The target was bacterial elongation factor P: MALANDLRKGMAIRYNKHPAIILEVQHRTPGNLRAFVQALIRYISTGKSAEVRFSSTEKVELVEITRQILEFSYTDYHGYHFLEPKTYETVSLQEDLVVSIKEYLTENLLVTVLKIEGSPVQIELPSSVNLKVIESPEGVRGDSTNNVLKPATLETGKVVHVPLFIKEGQAVKIDTRTGAYLGRAD

The starting antibody Fv, numbered sequentially along each chain: VH: QVQLEQSGAEVKKPGSSVKVSCKASGPTDTGYYNSWVRQAPGQGLEWMGRIFINSGSTNYAQKFQGRVTFTADKSTATSYMELRSLKSEDTAVYYCARALGFNVPDILDVWGLGTTVTVSS VL: DIVMTQSPLSLPVIPGEPASISCRSSQSLVNRHGLNFLDWYLQKPGQSPQLLIYLASKRASGVPDRFSGSGSGTDFTLTISRVEAEDVGVYYCLQHLNKETLTFGGGTKLEIK

Predicted starting complex, target first:
């Protein structure tokens, strides 16, 4: 437990039974009024933000939050296996943590595993990843000034839309938040 | 449990072509690899290459480059191996095999029963 | 190309006794993660090959625990702690470190004395 007056950006708290990260904090001391703390928080489970207000002396539950960088290695009957880069220790994660991001997983991809009180809860990808095109139809040049896109299947099985000049075998940069083509990788 | 069903035995003349099919039955994914492996009579196993069923993307062993073509029809979960310009040395059992996982394409978890191809004049 | 050498070529065994089969590669099969890209297959008489051991030491689904794999780098061993009659057949190792050039060992025939 901590006093609200001691809250800082980057701390994790439990608010209304849900873990959240403090994005911004303002300590307000109105003239002849009681001091308060106004915080912008983001709930970890939903990603939604909320503005909340605390009395400066209000007690707030702190939550231990840690991040572990892991490198993807392989999958088998038992799950998805990652390697801690310095110790080479294997960390195995189950399908339910990986399902939303597995279209971006390639050998050696570095991810960040978010842990709450020591337990993995979420995998954070880099903002972009490079993926090789394994199938795409040959592009046909148009006479239009519009950007014409074509489907491309990437090495992970993901389908994205790319410019007509992209060929099979080329690596492309993909936004991991939107799934969109960002440019050539090479 | 996935099972791989291969087409029946074939007798071919030298210089002709053969096309062997491999159909997955049971639970099927769109994101898996099939490999083709052959075995001549009394001999060991020889890897011919692999295909990614979802996209049709292929990798061929150098020995077969230019003579073999893999294709796939993902709507029927079927892959095909076509070997052209057949020689008597191509007499073998041809196996298809499914990879264990998407990034371990060469750990061959499930195998078909094999298709005997006999090349004789 | 990576050359795979198996020994012995033939291995007669008395049921109930242990057996070991060796596989040696011309280059290391370890990737940057410390995984050994070496698998073991059994082909029983008249049957298709079946996966026994993957990544040098991991048992495939349904494989009895009397089968174990060991070794690293260039030297690998498949061990059967107590041979049973249904274990007869030809054992193959496979290297797949090089994704473009996969090579099987020449095979080891296990047979009952």
């Amino acid at each position: 437990m901590a006093l609200a007056n001691d809250l800082r950006k980057g701390m994790a708290i439990r608010y209304n039974k849900h873990p959240a990260i403090i994005l911004e904090v303002q300590h307000r001391t109105p003239g002849n009024l009681r001091a308060f703390v106004q915080a912008l928080i983001r709930y970890i489970s939903t990603g939604k933000s909320a503005e909340v207000r605390f009395s400066s002396t209000e007690k707030v539950e702190l939550v231990e939050i840690t991040r572990q960088i892991l490198e993807f290695s392989y999958t088998d009957y038992h799950g998805y296996h990652f390697l801690e880069p310095k110790t080479y220790e294997t960390v195995s994660l189950q399908e339910d943590l990986v399902v939303s991001i597995k279209e971006y997983l390639t050998e050696n991809l570095l991810v960040t595993v978010l842990k709450i009180e020591g337990s993995p809860v979420q995998i954070e990808l880099p903002s972009s990843v490079n993926l090789k095109v394994i199938e795409s139809p040959e592009g046909v040049r148009g006479d239009s000034t519009n950007n014409v896109l074509k489907p491309a299947t990437l090495e992970t099985g993901k389908v994205v839309h790319v410019p007509l000049f992209i060929k099979e075998g080329q690596a492309v940069k993909i936004d991991t938040r939107t799934g969109a083509y960002l440019g050539r990788a090479d | 449990q996935v099972q791989l069903e291969q087409s029946g035995a074939e007798v071919k003349k030298p210089g002709s072509s053969v096309k062997v099919s491999c159909k997955a039955s049971g639970p099927t994914d769109t994101g898996y690899y099939n490999s083709w492996v052959r075995q001549a009579p009394g001999q060991g196993l020889e890897w011919m290459g692999r295909i990614f069923i979802n996209s049709g993307s292929t990798n061929y062993a150098q020995k077969f480059q230019g003579r073999v073509t893999f294709t796939a029809d993902k709507s029927t979960a079927t892959s095909y191996m076509e070997l052209r310009s057949l020689k008597s040395e191509d007499t073998a059992v041809y196996y298809c095999a499914r990879a264990l996982g998407f990034n371990v394409p060469d750990i061959l978890d499930v195998w078909g029963l094999g298709t005997t191809v006999t090349v004789s004049s | 190309d990576i050359v795979m050498t198996q020994s012995p070529l033939s291995l007669p065994v008395i049921p109930g006794e242990p057996a070991s089969i060796s596989c040696r590669s011309s280059q290391s099969l370890v990737n940057r993660h410390g995984l050994n890209f070496l698998d073991w297959y059994l082909q029983k008489p008249g049957q298709s090959p079946q996966l026994l051991i993957y990544l040098a030491s991991k048992r495939a689904s349904g494989v009895p625990d009397r089968f174990s794999g060991s070794g690293s780098g260039t030297d690998f061993t498949l061990t059967i702690s107590r041979v049973e009659a249904e274990d007869v057949g030809v054992y193959y190792c496979l290297q797949h470190l090089n994704k473009e050039t996969l090579t099987f060992g020449g095979g080891t025939k296990l047979e009952i004395k």

All structures and binding effects described here were computed predictions, not experimental measurements.

## Variant 1

Heavy-chain serine 57 to asparagine was paired with light-chain tyrosine 54 to valine. The serine had rested against target Ile134, while the tyrosine had hydrogen-bonded to target Asp76 and packed against it and Tyr77.

The result was a large predicted loss against the starting design, with no reliable pose. Valine probably could not replace the tyrosine's reach or hydroxyl, although the asparagine may also have contributed.

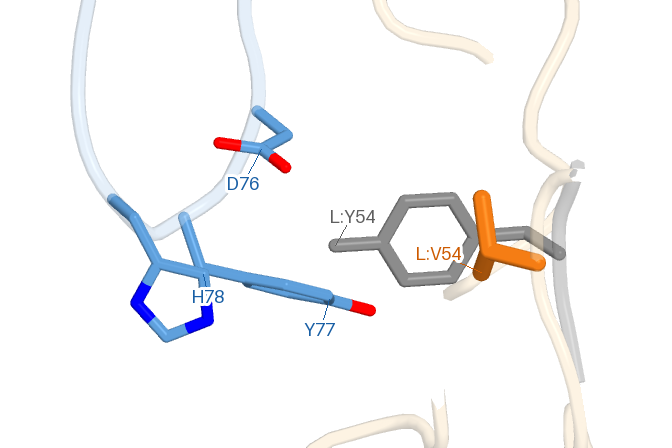
Light-chain tyrosine 54 to valine is overlaid on the earlier pose, with the old side chain gray, the new one orange, and target Asp76, Tyr77 and His78 blue. Dashes in these pictures mark polar contacts in a single prediction; only those that persist from model to model count as bonds in the text.

## Variant 2

This variant combined heavy-chain asparagine 54 to tyrosine and aspartate 106 to proline with light-chain leucine 97 to tyrosine and threonine 101 to proline. Only the asparagine had reached the target, grazing Glu135, Thr153 and Gly157.

A predicted loss followed, and the complex could not be placed confidently. The prolines may have distorted CDR-H3 and CDR-L3, but no contacts were available to support this.

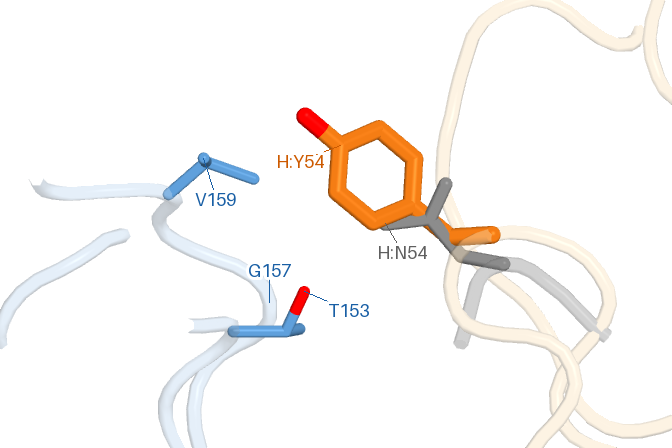
Heavy-chain asparagine 54 to tyrosine is shown with target Thr153, Gly157 and Val159.

## Variant 3

Heavy-chain leucine 100 to tryptophan accompanied light-chain histidine 33 to methionine and alanine 60 to tyrosine. The leucine had packed against target Asp76 and Tyr77, and the alanine had brushed Tyr77. The histidine, in CDR-L1, had hydrogen-bonded to target Glu71, Ser73 and Asn108.

Together they produced a large predicted loss and an uncertain pose. Methionine is poorly suited to those hydrogen bonds, and tryptophan may have been too bulky.

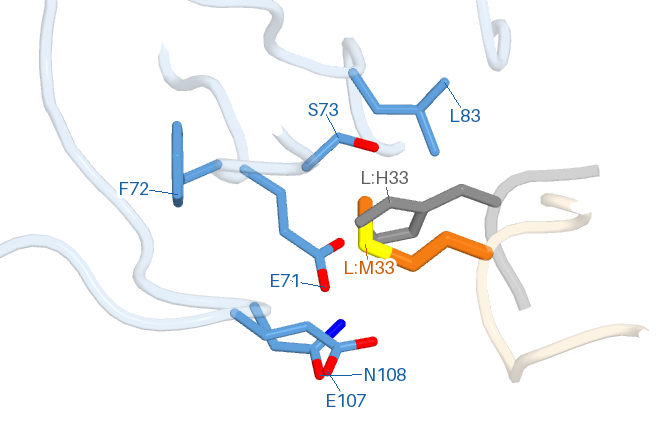
Light-chain histidine 33 to methionine appears beside target Glu71, Ser73 and Asn108.

## Variant 4

Both substitutions were heavy-chain: tyrosine 33 to phenylalanine and serine 57 to alanine. The tyrosine had made no stable target contact, and the serine had touched target Ile134.

Predicted binding was essentially unchanged, so the starting design remained the incumbent. Alanine kept the Ile134 contact and phenylalanine added none, suggesting that neither hydroxyl mattered much.

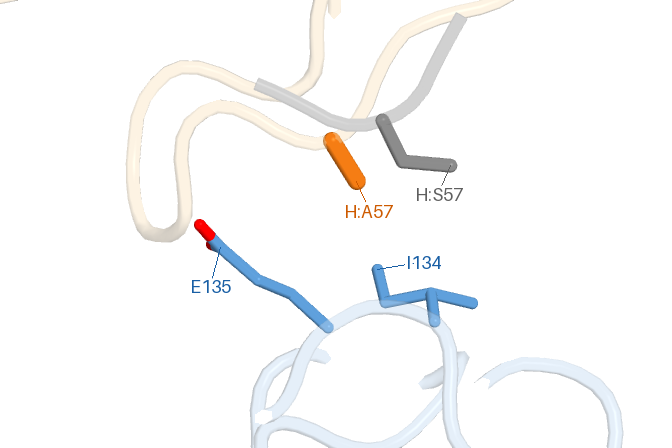
Heavy-chain serine 57 to alanine is drawn with target Ile134 and Glu135.

## Variant 5

Heavy-chain serine 57 to alanine returned, alongside light-chain histidine 33 to glutamine and glutamate 100 to phenylalanine. The serine had contacted target Ile134, the histidine had bonded to target Glu71, Ser73 and Asn108, and the glutamate had lacked a steady partner.

A predicted gain made this the incumbent. Alanine touched target Ile134 and Glu135, while phenylalanine made no lasting contact. Glutamine kept the Glu71 and Ser73 bonds and exchanged Asn108 for the backbone of target Phe72. Its flexible amide may have suited that strand, though its contribution was not isolated.

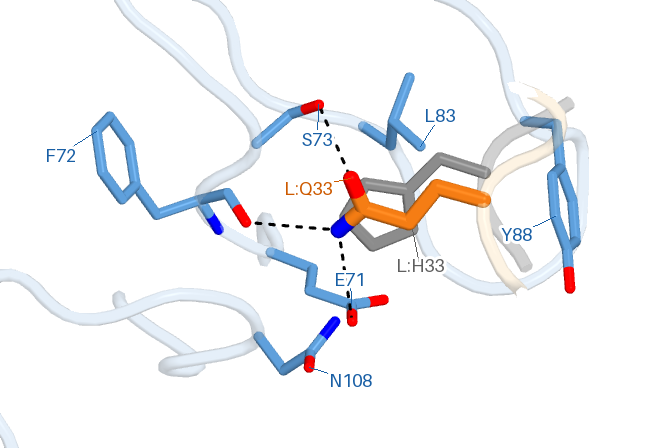
Light-chain histidine 33 to glutamine is shown with target Glu71, Phe72, Ser73 and Asn108.

## Variant 6

Heavy-chain asparagine 103 to methionine was tested with light-chain leucine 55 to phenylalanine. The old residues had lain against target Phe72 and Tyr74, respectively.

Neither a gain nor a loss was predicted, and the incumbent stood. Both contacts survived, and methionine also reached target Thr106. These sites apparently accepted larger nonpolar groups without net benefit.

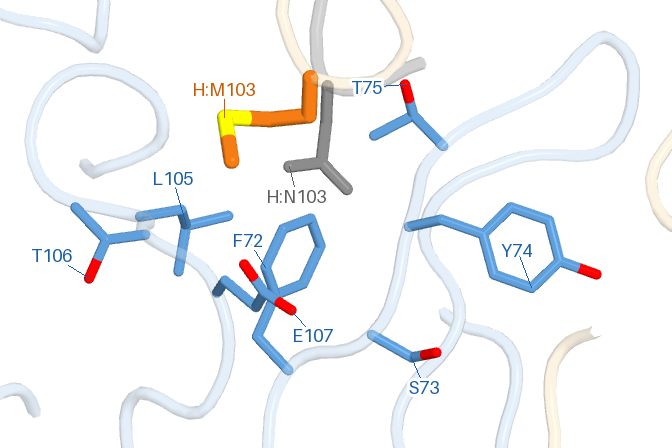
Heavy-chain asparagine 103 to methionine appears with target Phe72, Leu105 and Thr106.

## Variant 7

The light-chain substitutions were leucine 35 to valine and tyrosine 54 to glutamine. The leucine had packed against target Tyr74, and the tyrosine had engaged target Asp76 and Tyr77.

The predicted loss was large, leaving no trustworthy pose. As in variant 1, removing this framework tyrosine was a plausible cause, although shortening the leucine could also have loosened the packing.

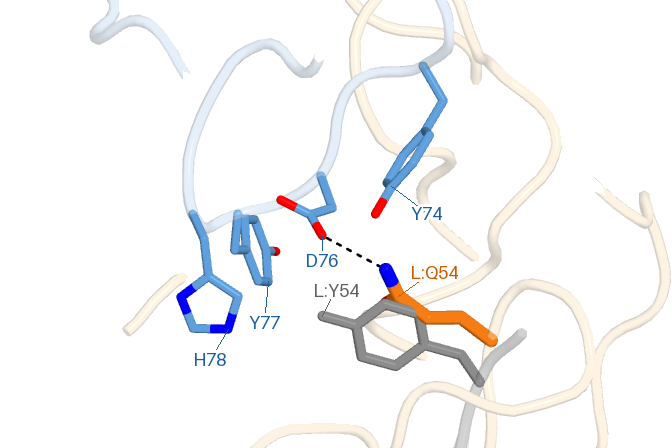
Light-chain tyrosine 54 to glutamine is shown near target Tyr74, Asp76 and Tyr77.

## Variant 8

Heavy-chain alanine 57 to asparagine came with light-chain lysine 99 to glutamate. The alanine had sat against target Ile134 and Glu135; the lysine had made no persistent contact.

This pair gave a large predicted loss and no dependable structure. Asparagine, also present in variant 1, may have crowded a site suited to small residues. Alternatively, the charge reversal may have repelled acidic target residues.

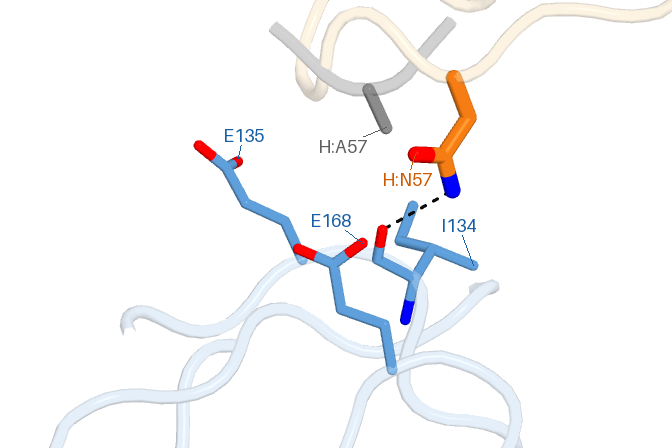
Heavy-chain alanine 57 to asparagine is drawn beside target Ile134, Glu135 and Glu168.

## Variant 9

Heavy-chain glycine 101 to aspartate joined light-chain tyrosine 54 to asparagine and lysine 99 to methionine. The glycine had grazed target Thr75, the tyrosine had held target Asp76 and Tyr77, and the lysine had lacked a regular partner.

The variant suffered a large predicted loss, and its pose was unresolved. Losing the aromatic ring was again a likely factor, though aspartate could also have strained CDR-H3.

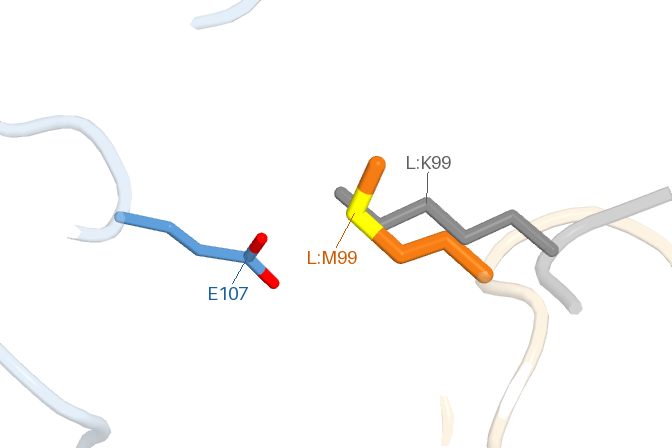
Light-chain lysine 99 to methionine is overlaid on the earlier pose with target Glu107.

## Variant 10

The heavy-chain substitutions were asparagine 54 to glycine and phenylalanine 102 to isoleucine. In the incumbent, the asparagine had no steady contact, and the phenylalanine only skimmed target Thr75, Tyr80, Lys102 and Leu105.

Predicted binding stayed level, so neither was kept. Glycine brushed target Ile134. Isoleucine packed against target Phe72 and Thr75, and its backbone hydrogen-bonded to Thr75. Heavy-chain Val104 gained contact with target Tyr74 while light-chain Lys58 lost its hold there, so the changes may have cancelled.

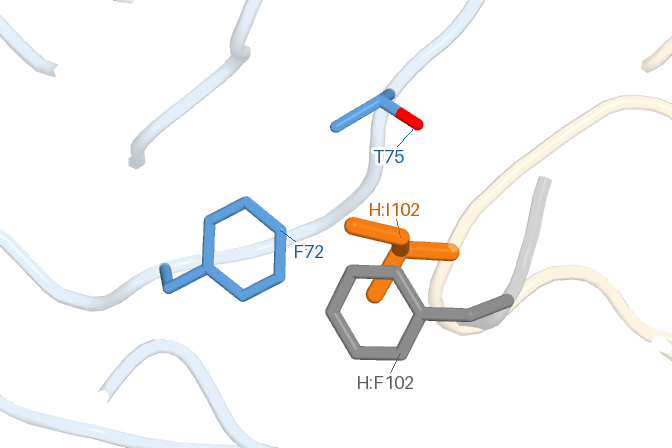
Heavy-chain phenylalanine 102 to isoleucine is shown with target Phe72 and Thr75, the old binder overlaid on the new pose.

## Variant 11

Heavy-chain serine 55 to histidine, leucine 100 to valine and asparagine 103 to tyrosine were combined with light-chain tyrosine 54 to arginine. The serine had touched target Thr153 and the asparagine target Phe72. The leucine and tyrosine had shared target Asp76 and Tyr77.

A large loss was predicted, with no credible pose. Altering both of these partners of Asp76 and Tyr77 may have undone the packing there.

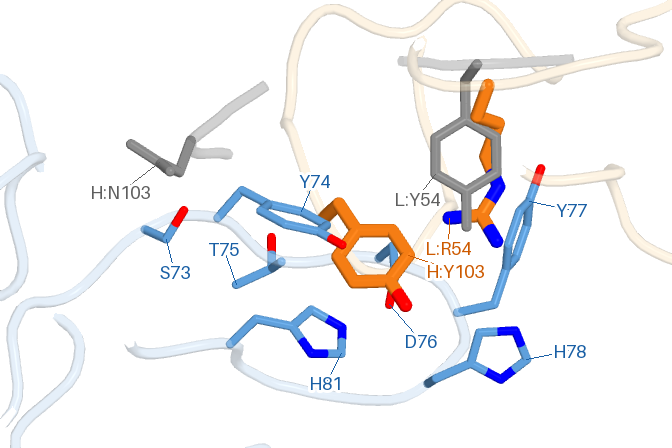
Heavy-chain asparagine 103 to tyrosine and light-chain tyrosine 54 to arginine are overlaid on the earlier pose near target Ser73 through His78.

## Variant 12

Heavy-chain serine 55 to tyrosine accompanied light-chain glutamine 33 to isoleucine, tyrosine 54 to threonine and arginine 59 to glutamine. On the target, the serine had touched Thr153, the glutamine had bonded to Glu71, Phe72 and Ser73, the tyrosine had engaged Asp76 and Tyr77, and the arginine had brushed Tyr77.

The outcome was a large predicted loss without a settled pose. Isoleucine's side chain cannot hydrogen-bond and threonine is short, so both light-chain anchors were probably compromised.

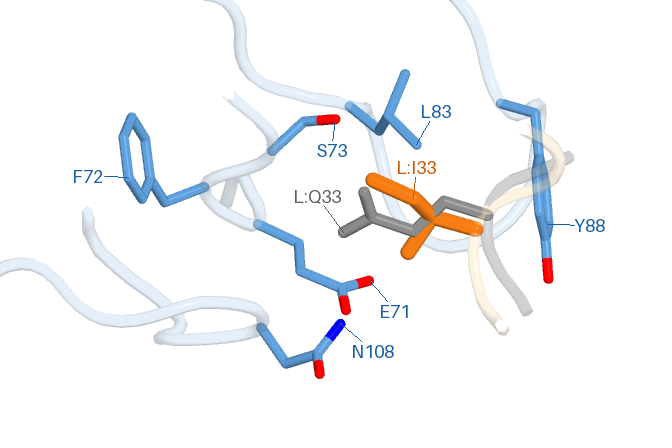
Light-chain glutamine 33 to isoleucine is overlaid on the earlier pose beside target Glu71, Phe72 and Ser73.

## Variant 13

Heavy-chain tyrosine 33 to glycine was paired with heavy-chain phenylalanine 102 to isoleucine. The tyrosine had lacked stable contacts, and the phenylalanine had lightly touched target Thr75, Tyr80, Lys102 and Leu105.

The pair brought a predicted gain and became the incumbent. Isoleucine packed against target Phe72, Thr75 and Leu105, with backbone hydrogen bonding to Thr75. Heavy-chain Asn103 and Val104 reached target Tyr74, and Asn103 also met target Glu107. Contacts with target Thr153 and Gly157 lapsed, as did the bond from light-chain Lys58 to Tyr74. Since the isoleucine brought no net gain in variant 10, the glycine, itself out of contact, may have given CDR-H3 room to settle.

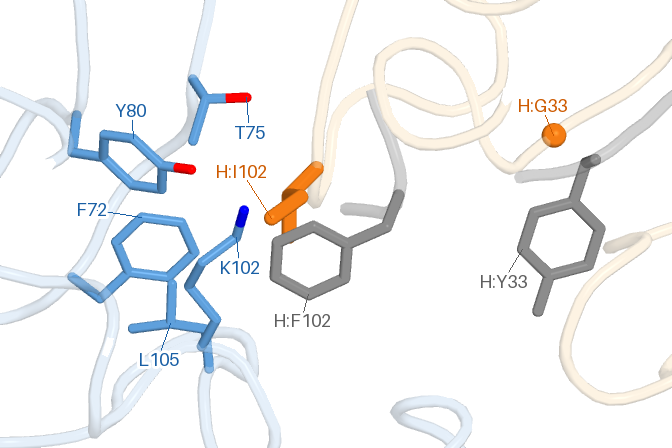
Heavy-chain phenylalanine 102 to isoleucine and tyrosine 33 to glycine appear with target Phe72, Thr75 and Leu105.

## Variant 14

Heavy-chain isoleucine 102 to phenylalanine came with light-chain glutamine 33 to histidine, leucine 97 to tyrosine and phenylalanine 100 to glutamate. The isoleucine had engaged target Phe72, Thr75 and Leu105, and the glutamine had bonded to target Glu71, Phe72 and Ser73. The others had no steady contacts.

These changes, mostly reversions, led to a predicted loss. Packing largely persisted, but the hydrogen bonds from these positions to target Thr75 and the Phe72 backbone disappeared, which may explain the decline.

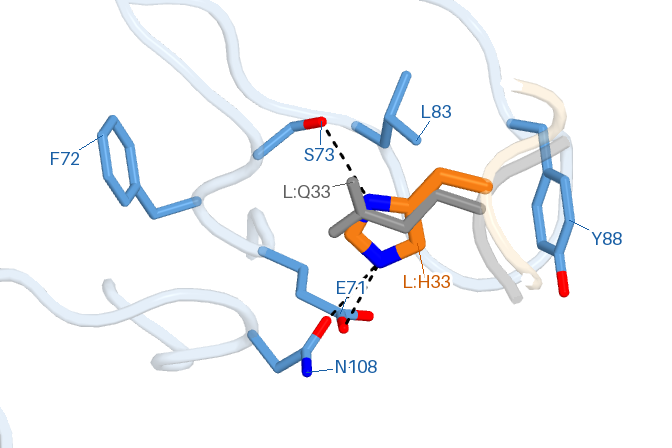
Light-chain glutamine 33 to histidine is drawn with target Glu71, Phe72, Ser73 and Leu83.

## Variant 15

Heavy-chain glycine 31 to lysine and asparagine 34 to leucine were tested with light-chain leucine 97 to tyrosine. None of the old residues had consistently touched the target.

The prediction was a large loss. Lysine only grazed target Thr156, while heavy-chain Ala57 lost target Ile134 and heavy-chain Ile102 lost target Leu105. These modest differences did not explain the size of the loss; a change in CDR-H1 shape was one possibility.

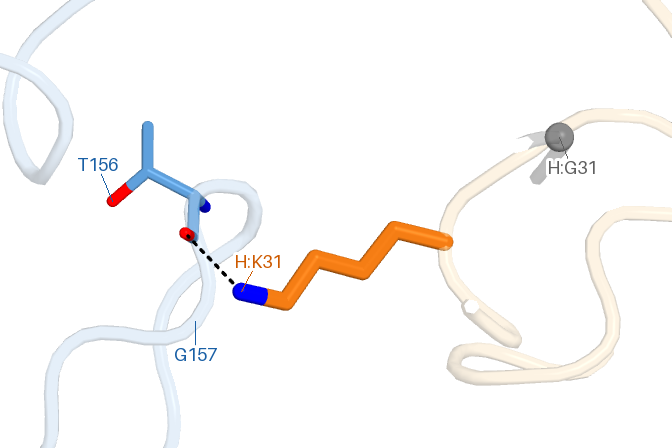
Heavy-chain glycine 31 to lysine is shown near target Thr156 and Gly157, the old binder overlaid on the new pose.

## Variant 16

Heavy-chain glycine 33 to phenylalanine and aspartate 106 to leucine joined light-chain histidine 96 to asparagine and leucine 97 to tyrosine. All four positions had lacked stable target contacts.

With a predicted gain, this variant replaced the incumbent. Among the new residues, only phenylalanine met the target, at Ile134, but the pose shifted. Heavy-chain Phe52 regained target Gly157, and heavy-chain Ala57 moved from Ile134 to target Glu135 and Thr153. Heavy-chain Ile102 gave up target Phe72 and its backbone pairing with Thr75. The benefit probably arose from this reseating and could not be assigned to one substitution.

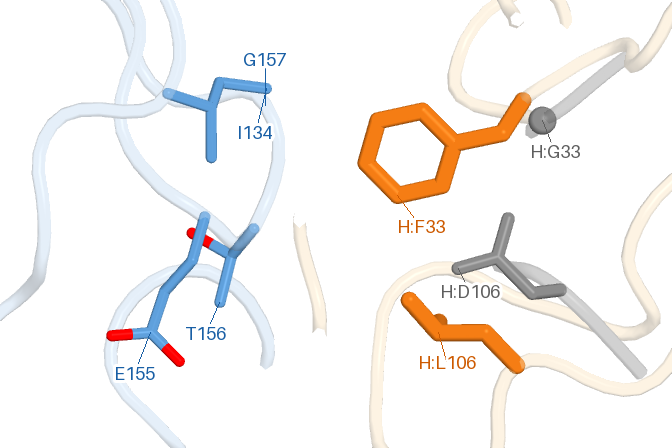
Heavy-chain glycine 33 to phenylalanine and aspartate 106 to leucine appear with target Ile134 and Glu155 through Gly157, the old binder overlaid on the new pose.

## Variant 17

Heavy-chain isoleucine 102 to valine, valine 104 to threonine and isoleucine 107 to leucine accompanied light-chain glutamine 33 to phenylalanine. In that order, the old residues had packed against target Lys102, Glu103 and Thr156, paired with the target Thr75 backbone, touched target Tyr77, and hydrogen-bonded to target Glu71, Phe72, Ser73 and Asn108.

A large predicted loss left the incumbent in place, and no reliable pose emerged. Replacing the glutamine's amide with a nonpolar ring was the likeliest cause, although the milder CDR-H3 changes could have contributed.

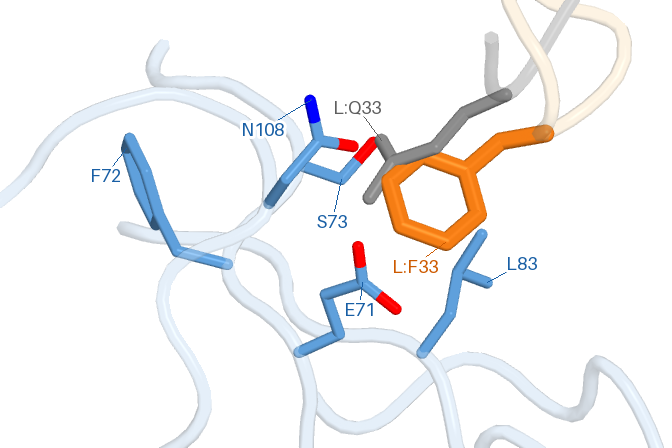
Light-chain glutamine 33 to phenylalanine is shown with target Glu71, Phe72, Ser73 and Asn108.

## Final design

Variant 16 was the best overall, with a large predicted gain over the start. Through variants 5, 13 and 16, it acquired heavy-chain Phe33, Ala57, Ile102 and Leu106, and light-chain Gln33, Asn96, Tyr97 and Phe100.

Its sequence: VH: QVQLEQSGAEVKKPGSSVKVSCKASGPTDTGYFNSWVRQAPGQGLEWMGRIFINSGATNYAQKFQGRVTFTADKSTATSYMELRSLKSEDTAVYYCARALGINVPLILDVWGLGTTVTVSS VL: DIVMTQSPLSLPVIPGEPASISCRSSQSLVNRQGLNFLDWYLQKPGQSPQLLIYLASKRASGVPDRFSGSGSGTDFTLTISRVEAEDVGVYYCLQNYNKFTLTFGGGTKLEIK

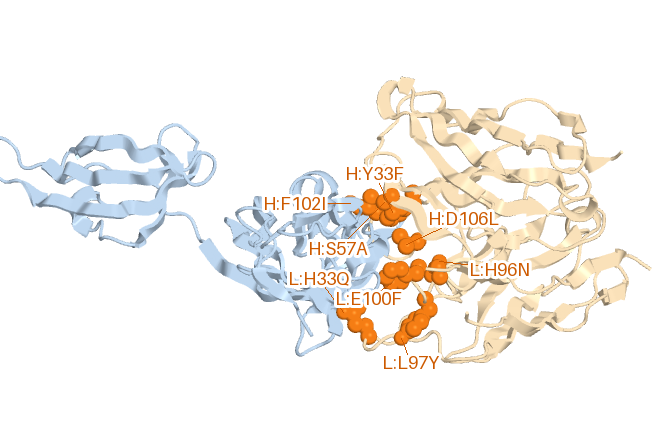
The final complex is shown with the target pale blue, the binder pale orange, and side chains that differ from the start as orange spheres.

## What the predictions favored

The predictions favored a binder that gripped the target from Glu71 to Tyr77. At one end, light-chain position 33 called for a hydrogen-bonding side chain, with glutamine in the best designs, beside the salt bridge from light-chain Arg32 to target Glu71. At the other, light-chain Tyr54 and heavy-chain Leu100 packed around target Asp76 and Tyr77, with hydrogen bonds from that Tyr54 and heavy-chain Asp109. Between them, light-chain Leu35 and Leu55 covered target Tyr74, and the CDR-H3 backbone paired with target Thr75. Isoleucine at heavy-chain position 102 was favored only in some combinations.

Around target Ile134, the best model placed aromatic rings at heavy-chain position 33 and light-chain position 100, with a small residue at heavy-chain position 57. It also retained light-chain Lys99, which formed a salt bridge with target Glu107.

The predictions argued against replacing light-chain Tyr54, making light-chain position 33 hydrophobic, removing the positive charge at light-chain position 99, or putting asparagine at heavy-chain position 57. Each recurred in large predicted losses, though always alongside other substitutions.